The target is phosphoglycerate mutase from Cerasicoccus.

Target sequence: MPLTDGGRTEAEHVRQRLADRTVGSGSCPMPEHVFSSPLKRAHETCEIATGSERITLLDDLMEWDYGDYEGLTTKEIQASRPDWNIFNDGSPGGESIVDVEARADRVITRLRALSAPEAFVFSHGHFLRVVMARWLGQPVHSGSFFVLSTAAVVVLGYEHNLNEPCIRF

Starting minibinder sequence: MEEYERMFARMSLLELYDAEEELRDAVKAARAGRDPSFQLVMRIKRAVRKARHARLESGGGSRDVSDLR

This is the structural model for those sequences.
Amino acid sequence: MPLTDGGRTEAEHVRQRLADRTVGSGSCPMPEHVFSSPLKRAHETCEIATGSERITLLDDLMEWDYGDYEGLTTKEIQASRPDWNIFNDGSPGGESIVDVEARADRVITRLRALSAPEAFVFSHGHFLRVVMARWLGQPVHSGSFFVLSTAAVVVLGYEHNLNEPCIRF
Amino acid sequence: MEEYERMFARMSLLELYDAEEELRDAVKAARAGRDPSFQLVMRIKRAVRKARHARLESGGGSRDVSDLR
Repeated sequence: MPLTDGGRTEAEHVRQRLADRTVGSGSCPMPEHVFSSPLKRAHETCEIATGSERITLLDDLMEWDYGDYEGLTTKEIQASRPDWNIFNDGSPGGESIVDVEARADRVITRLRALSAPEAFVFSHGHFLRVVMARWLGQPVHSGSFFVLSTAAVVVLGYEHNLNEPCIRF
Repeated sequence: MEEYERMFARMSLLELYDAEEELRDAVKAARAGRDPSFQLVMRIKRAVRKARHARLESGGGSRDVSDLR
């Protein structure tokens, strides 16, 4: 599915934020490694925001498969399951907590194996919240503590050394 | 359902990703319209997911799909 006009505007805002924000230095060169979900809405956002011709598409960056709850709002689900939360319970017929944990950890392992100073990762809201939690060594449930706006940009890194993972806002 | 499964088994990974995204949108539309056919659409979507996983497994388990083209 190609992006709408609103989605293209948001992708351009991401481009501007990446140009204005430097991970590490005051210069804004395109990082050597750019990763994206293979779904068109993320891949096109990545193309617009980076202009990169070397985007690595990773299956592991797909959105959380909502299974039987696809198309339902949280309010609609909670009408029959008032304590339901995707980060605690997963989604029936879709991906379990263990499934998303495993693929988030694979992504993180790949990122930590890079020798480059930075990389860009384009993915989807619920999955990125899991990656944030797992980057910090926290359970998938901790993803519920992060709220990402449309076109959010988040920086995963380290404070003093590789044993001190952190998120910069 | 068997006809859909045979079709998906022949599709490329790129086609399967596109189909999965389109079916997700179709489920949302059917539920918004309160169309009971959303159950069939969800079953078709699950068949696409199964085909995608099978293709990833036959490719040696690689999750880098940059060469879909």

All structures here are computed, and every effect on binding is an estimate that has not been tested in an experiment.

The first step is Arg31Lys, and computed binding goes down relative to the starting design. Arg31, on the binder's second helix, hydrogen bonds to the backbone of target Asp68 and Glu70 and rests against Gly71 and Leu72 in the same loop. The lysine variant has no reliable bound structure, so its contacts are unknown. Since lysine keeps the positive charge, the likely loss is arginine's flat guanidinium group, which can donate hydrogen bonds in several directions. The starting design remains the current lead.

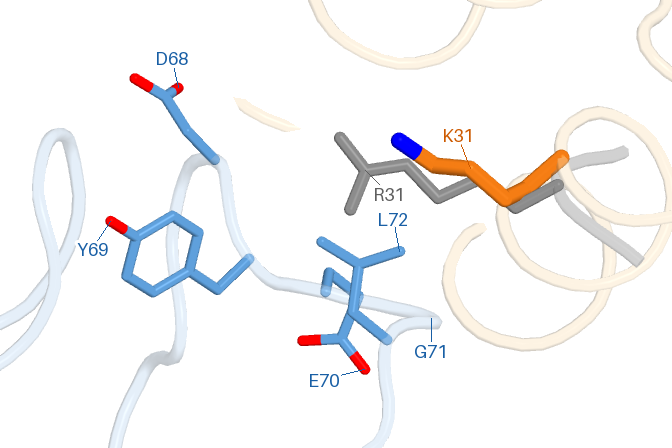
Arg31Lys beside target Asp68, Glu70, Gly71 and Leu72, with the old side chain in gray, the new one in orange and target residues in blue. Each close-up shows one of several predicted models, with close polar atoms joined by dashes; the text follows the consensus of the predictions, so the two can differ.

Tyr17Asn + Glu22Ala underperforms the current lead in silico by a wide margin. Both positions are on helix 2. Binder Tyr17 lies against target Pro38, Leu39, Asp59 and Met62 and hydrogen bonds to Asp59, while binder Glu22 touches target Met1. The variant cannot be placed on the target with confidence. Asparagine is probably too small and polar to replace the ring on this partly hydrophobic patch, though the pair does not separate the two effects.

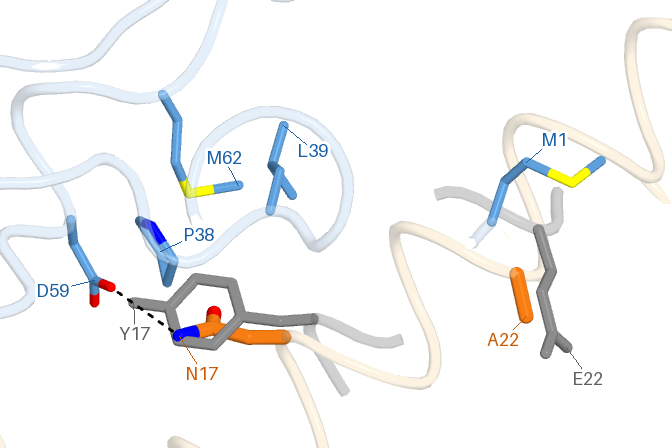
Tyr17Asn + Glu22Ala with target Met1, Pro38, Leu39, Asp59 and Met62.

With Arg63Ala, computed binding stays about the same. Arg63, in the binder's C-terminal loop, forms a salt bridge with target Asp59 and touches Asp60, but also sits near the like charge of target Arg106. Alanine keeps only the existing main-chain hydrogen bond to Asp59, and neighboring tail contacts shift. Losing an attraction and a repulsion together may roughly cancel. The substitution is not kept.

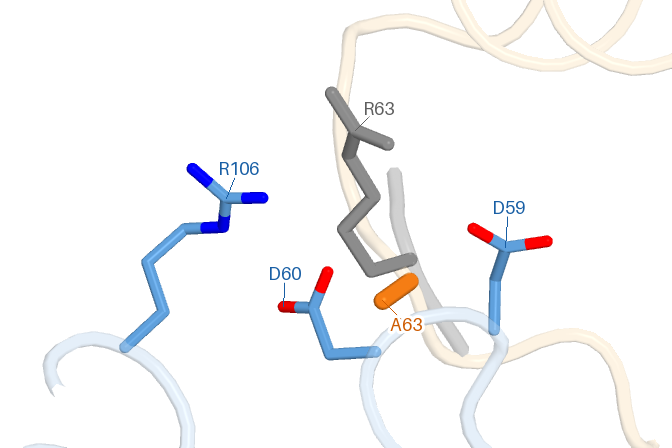
Arg63Ala near target Asp59, Asp60 and Arg106.

Arg63Ser + Asp64Ser also performs on a par with the current lead in silico. Both serines only graze the target, giving up position 63's bonds to target Asp59 and position 64's packing against target Leu58. Elsewhere, binder Asp25 gains a salt bridge to target Arg41. Either this stretch of tail contributes little or the new bridge compensates. The current lead is unchanged.

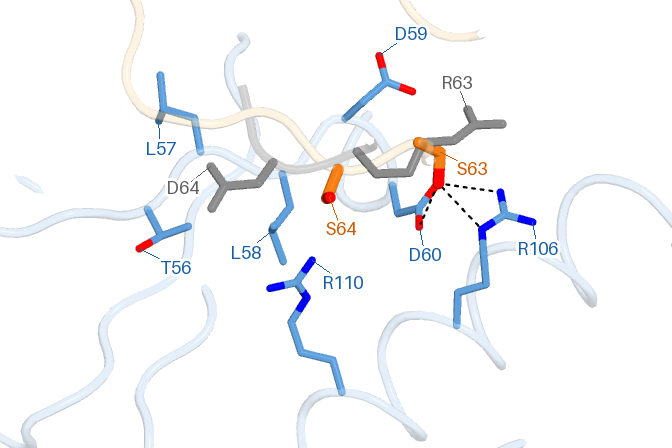
Arg63Ser + Asp64Ser alongside target Thr56 through Asp60, Arg106 and Arg110.

The modelled interaction gets weaker with Arg24Tyr + Arg31Val. Binder Arg24, on helix 2, lies against target Glu70 and forms a salt bridge with it, although the positive target Arg41 is close by. No dependable complex emerges for the variant. Tyrosine cannot supply the charge, and valine cannot make Arg31's side-chain hydrogen bonds to the target backbone, so either substitution could be responsible.

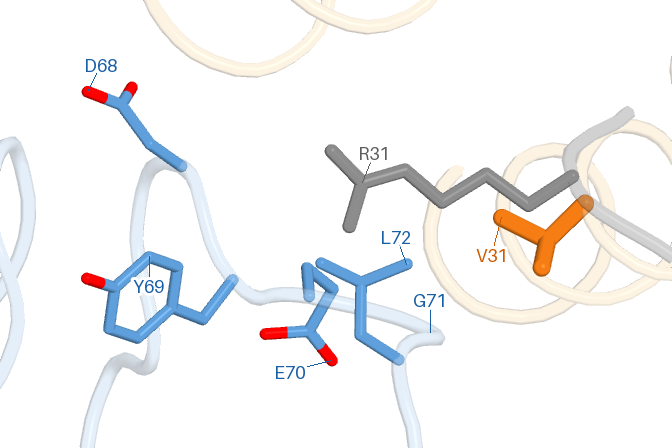
Arg31Val against the target loop from Asp68 to Leu72.

Next comes Arg24Tyr + Arg49Tyr, and computed binding drops. Binder Arg49, on helix 3, makes a salt bridge with target Asp65 and a hydrogen bond to the backbone of target Gly93. Where the tyrosines would sit is uncertain, because the binding geometry is poorly defined. Removing two positive charges that face an acidic surface is a plausible cause, but their individual costs are unknown.

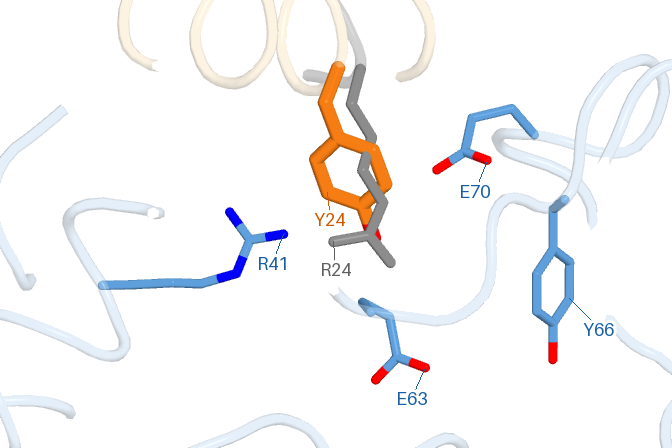
Arg24Tyr among target Arg41, Glu63, Tyr66 and Glu70.

Glu20Asn + Arg24Ala makes the modelled interaction much weaker. Binder Glu20, on helix 2, is close to the like-charged target Asp65, so a neutral residue might be expected to help. However, alanine at 24 can neither form the salt bridge to target Glu70 nor offer much packing surface. With no trustworthy structure for the variant, we can only infer that any relief of repulsion is outweighed.

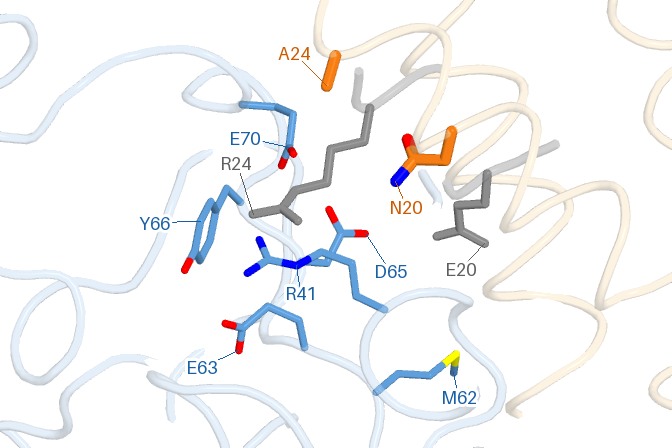
Glu20Asn + Arg24Ala with target Arg41, Glu63, Asp65 and Glu70.

Computed binding falls steeply with Tyr17Ala + Leu56His. In the current lead, both Tyr17 and the helix 3 residue Leu56 lean on target Asp59, and the variant has no convincing bound arrangement. Alanine removes both the ring that covers target Pro38, Leu39 and Met62 and the hydroxyl that can bond to Asp59. That is a likely explanation, although the histidine may add to the damage.

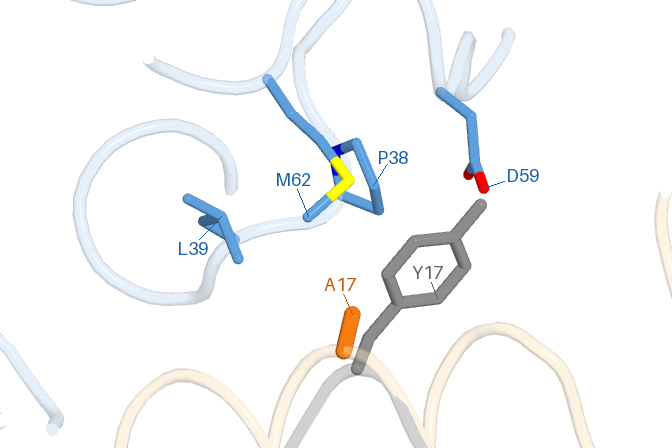
Tyr17Ala facing target Pro38, Leu39, Asp59 and Met62.

Tyr17Asn + Asp25Gly heavily underperforms in silico. Binder Asp25 only brushes target Met1, so it has little direct contact to lose, but glycine could destabilize helix 2. Again the variant's placement is too uncertain to interpret. Replacing Tyr17 has now accompanied a large loss with three different partner substitutions, which points to the tyrosine without isolating it. The starting design is still the current lead.

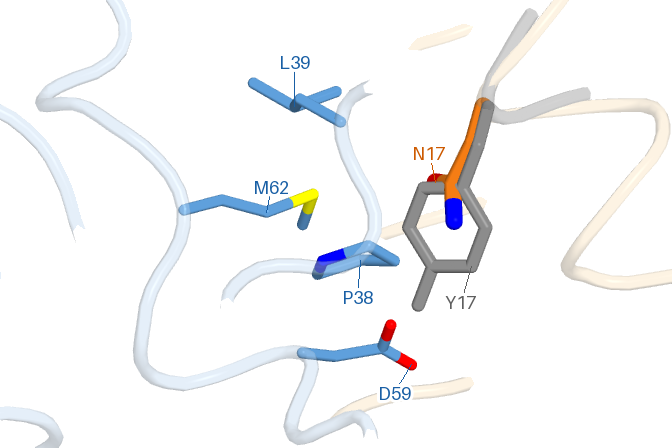
Tyr17Asn beside target Pro38, Leu39, Asp59 and Met62.

With Leu14Arg, computed binding goes up. Leu14, on helix 2, has no persistent contact with the target, whereas arginine reaches the backbone of target Pro38 and hydrogen bonds to it. Elsewhere, binder Arg63 gains packing against target Asp59, and binder Arg52 loses it against target Met62. The longer, polar side chain appears to add an attachment point beside the Tyr17 patch. This variant becomes the current lead.

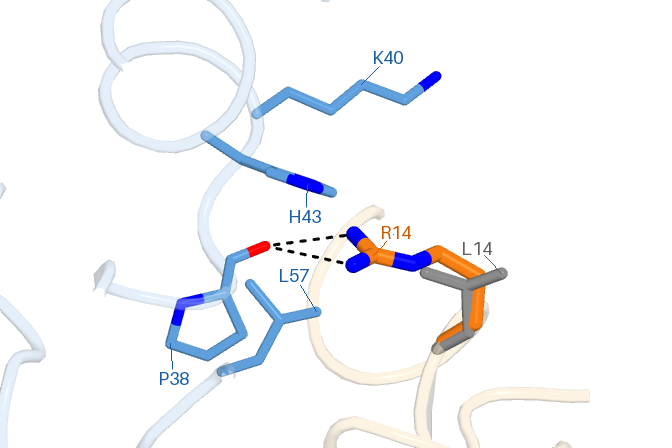
Leu14Arg near target Pro38, Lys40, His43 and Leu57.

Glu21Tyr + Arg46Asn sends computed binding sharply down from the new lead. Binder Glu21, on helix 2, hydrogen bonds to the backbone of target Lys40 and Arg41 and forms a salt bridge with Arg41. Those residues begin a helix, where exposed backbone NH groups suit a carboxylate. Tyrosine still lies against them but makes none of these polar bonds. On helix 3, Asn46 gives up Arg46's salt bridge to target Asp68, and some packing along that target loop also disappears. Both substitutions could contribute, and neither is kept.

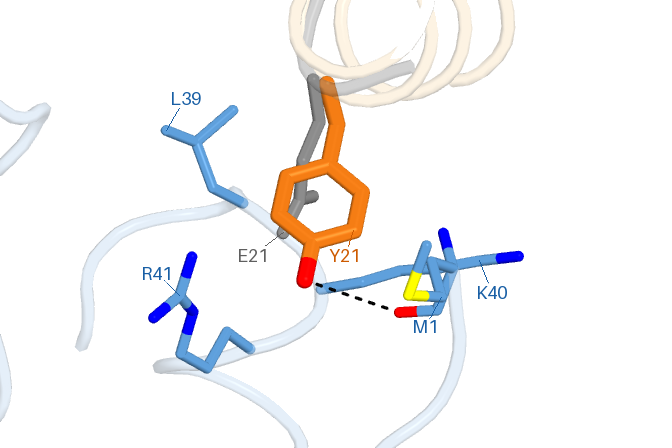
Glu21Tyr with target Met1, Leu39, Lys40 and Arg41.

Asp64Thr underperforms the current lead in silico. In this lead, binder Asp64 only skims the target, while threonine packs against target Leu58 and hydrogen bonds to Arg110. Binder Arg52 also regains its contact with target Met62. Against that, binder Ser66 loses its hydrogen bond to the backbone of target Leu57, and binder Arg63 its packing on target Asp59. The tail may be shifting unfavorably, but the contacts do not clearly explain the result. Asp64 stays.

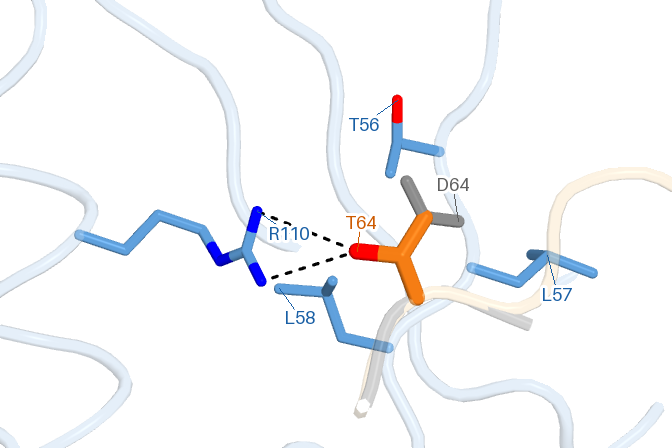
Asp64Thr beside target Thr56, Leu57, Leu58 and Arg110.

The modelled interaction gets stronger with Phe38Tyr + Met42Leu. Both sit on binder helix 3. Neither aromatic residue at 38 makes a lasting target contact, and where Met42 rests on target Asp68, leucine only brushes Gly67, Asp68 and Glu70. The contacts do not account for the gain, which might instead reflect how the helix is held. Both substitutions are carried into the current lead.

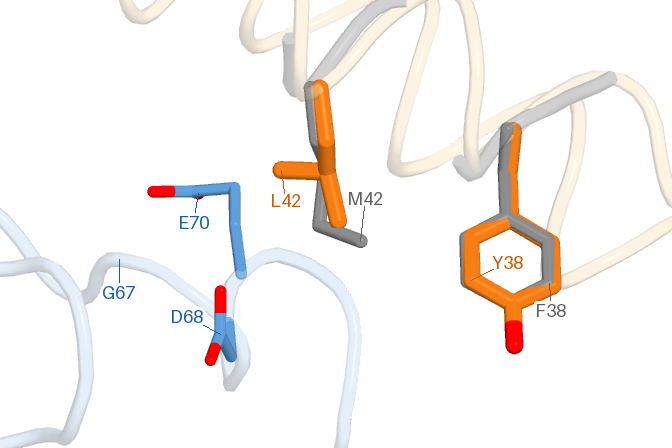
Phe38Tyr + Met42Leu near target Gly67, Asp68 and Glu70.

Arg46His leaves computed binding essentially unchanged. The salt bridge to target Asp68 disappears, and histidine makes no stable contact in its place. Meanwhile, binder Arg24 gains a hydrogen bond to the backbone of target Trp64, and binder Asp25 pairs with target Arg41. Arg46 is retained, but its bridge looks dispensable, which suggests that Glu21Tyr was the more damaging half of Glu21Tyr + Arg46Asn.

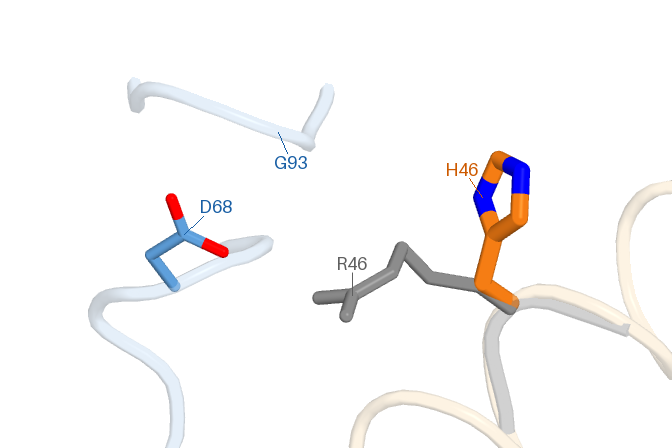
Arg46His with target Asp68 and Gly93.

For Arg31Phe, the modelled interaction gets weaker. The ring keeps the packing against target Gly71 and Leu72 and reaches Glu76, but cannot hydrogen bond to the backbone of target Asp68 and Glu70. A new bond from binder Tyr38 to the Glu70 backbone evidently does not make up for this. Taken with the lysine result, neither charge nor packing alone seems to replace Arg31, which stays.

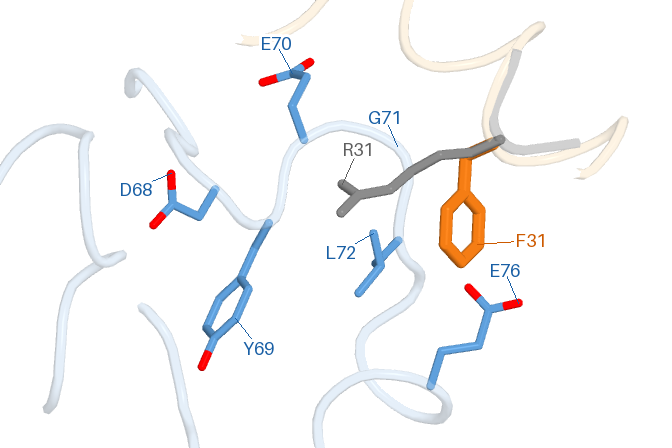
Arg31Phe against target Asp68 through Leu72 and Glu76.

Ile44Gln + Arg63Thr outperforms the current lead in silico. Position 44, on helix 3, has no steady contact with the target before or after. Thr63 keeps the main-chain hydrogen bond to target Asp59 and the packing on Asp60, and adds a hydrogen bond to Asp60. It sheds both the Asp59 salt bridge and the repulsion from target Arg106. Elsewhere, binder Arg24 bonds to the backbone of target Trp64, and binder Lys45 settles against target Glu70. Since alanine at 63 was neutral, engaging Asp60 without a positive charge may be what helps, but Gln44 could also act indirectly. The pair joins the current lead.

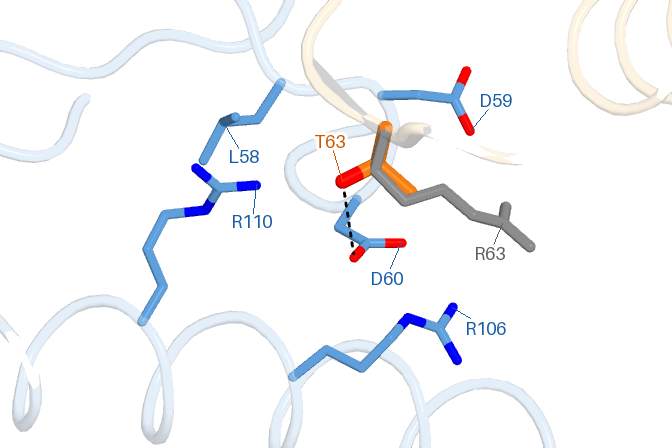
Arg63Thr among target Leu58, Asp59, Asp60, Arg106 and Arg110.

Computed binding holds about level with Lys50Arg + His53Leu. Neither helix 3 position engages the target consistently, with the old or the new side chain. Binder Arg31 trades its backbone hydrogen bonds for a salt bridge to target Glu76, binder Arg34 also pairs with Glu76, and binder Tyr38 bonds to the backbone of target Glu70. These changes may offset one another, and the pair is not adopted.

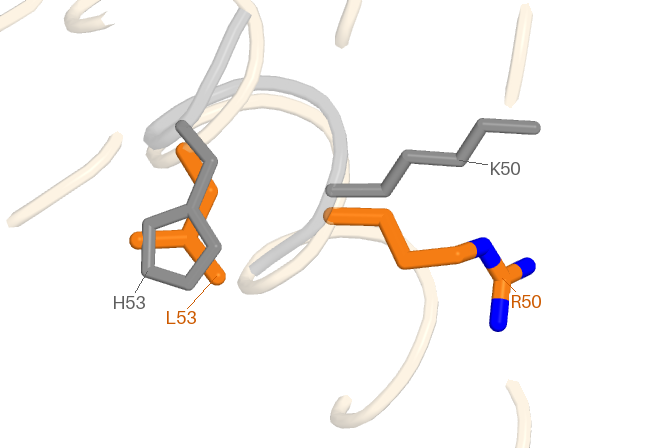
Lys50Arg + His53Leu on the binder, with no target residue close enough to be drawn.

Tyr17Val + Glu21Asp makes the modelled interaction far weaker. Valine touches only target Pro38, losing Leu39, Met62 and the hydrogen bond to Asp59. Aspartate keeps the bond to the backbone of target Lys40 but loses both the backbone bond and the salt bridge to Arg41, presumably because it is a methylene shorter. Binder Arg24 also loses contacts with target Glu63, Trp64 and Glu70. Reach seems to matter at both substituted positions, though their shares cannot be separated, and the current lead stands.

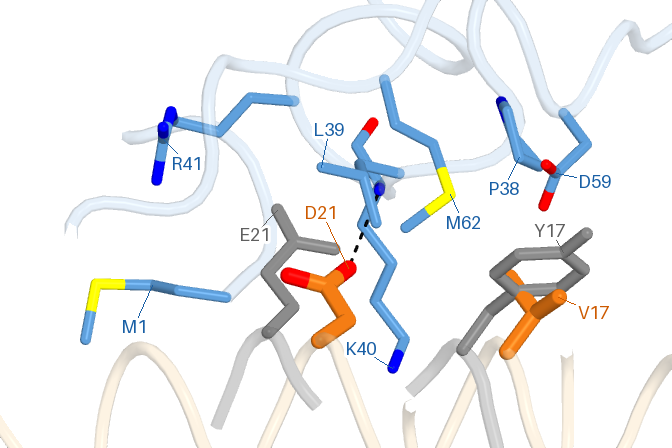
Tyr17Val + Glu21Asp with target Pro38, Leu39, Lys40, Arg41, Asp59 and Met62.

Arg46His + Arg55Ala roughly matches the current lead in silico. This time histidine lies against target Gly67 and hydrogen bonds to Asp68 in place of the salt bridge, and binder Leu42 also meets Asp68. Position 55, on helix 3, has no sustained target contact either way. Position 46 again appears tolerant, and neither substitution is carried forward.

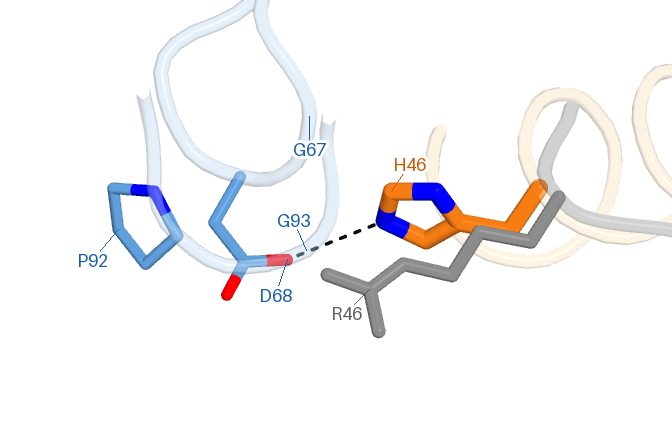
Arg46His near target Gly67, Asp68, Pro92 and Gly93.

The best design overall carries Leu14Arg + Phe38Tyr + Met42Leu + Ile44Gln + Arg63Thr. It far outperforms the starting design in silico, and its interface is predicted with confidence.

Final sequence: MEEYERMFARMSLRELYDAEEELRDAVKAARAGRDPSYQLVLRQKRAVRKARHARLESGGGSTDVSDLR

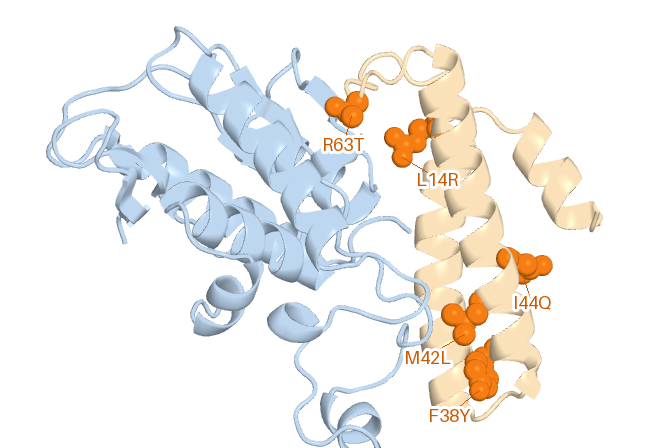
The whole final complex, with the target in pale blue, the binder in pale orange and the side chains that differ from the start as orange spheres.

The predictions favor an interface carried mainly by binder helix 2. Position 17 suits a tyrosine, which covers target Pro38, Leu39 and Met62 while bonding to Asp59. Position 21 suits a glutamate long enough to engage both the backbone and the charge of target Arg41. Arginine is favored at 24, facing target Glu70, and at 14 and 31, where it bonds to the target backbone at Pro38 and at Asp68 and Glu70, respectively. Single substitutions support the preferences at 14 and 31, while those at 17, 21 and 24 are inferred from pairs.

On helix 3, the best model keeps Lys45 and Arg49 opposite target Asp65 and Arg52 opposite target Asp59, while position 46 also accepts histidine. The binder's tail pairs its main chain with target Leu57 and Asp59 and needs no positive charge at 63. Thr63 with Gln44, and Tyr38 with Leu42, are favored as pairs. The predictions argue against shrinking Tyr17, shortening or neutralizing Glu21, replacing the arginines at 24 and 31, and putting threonine at 64, where added local contacts still come with weaker computed binding.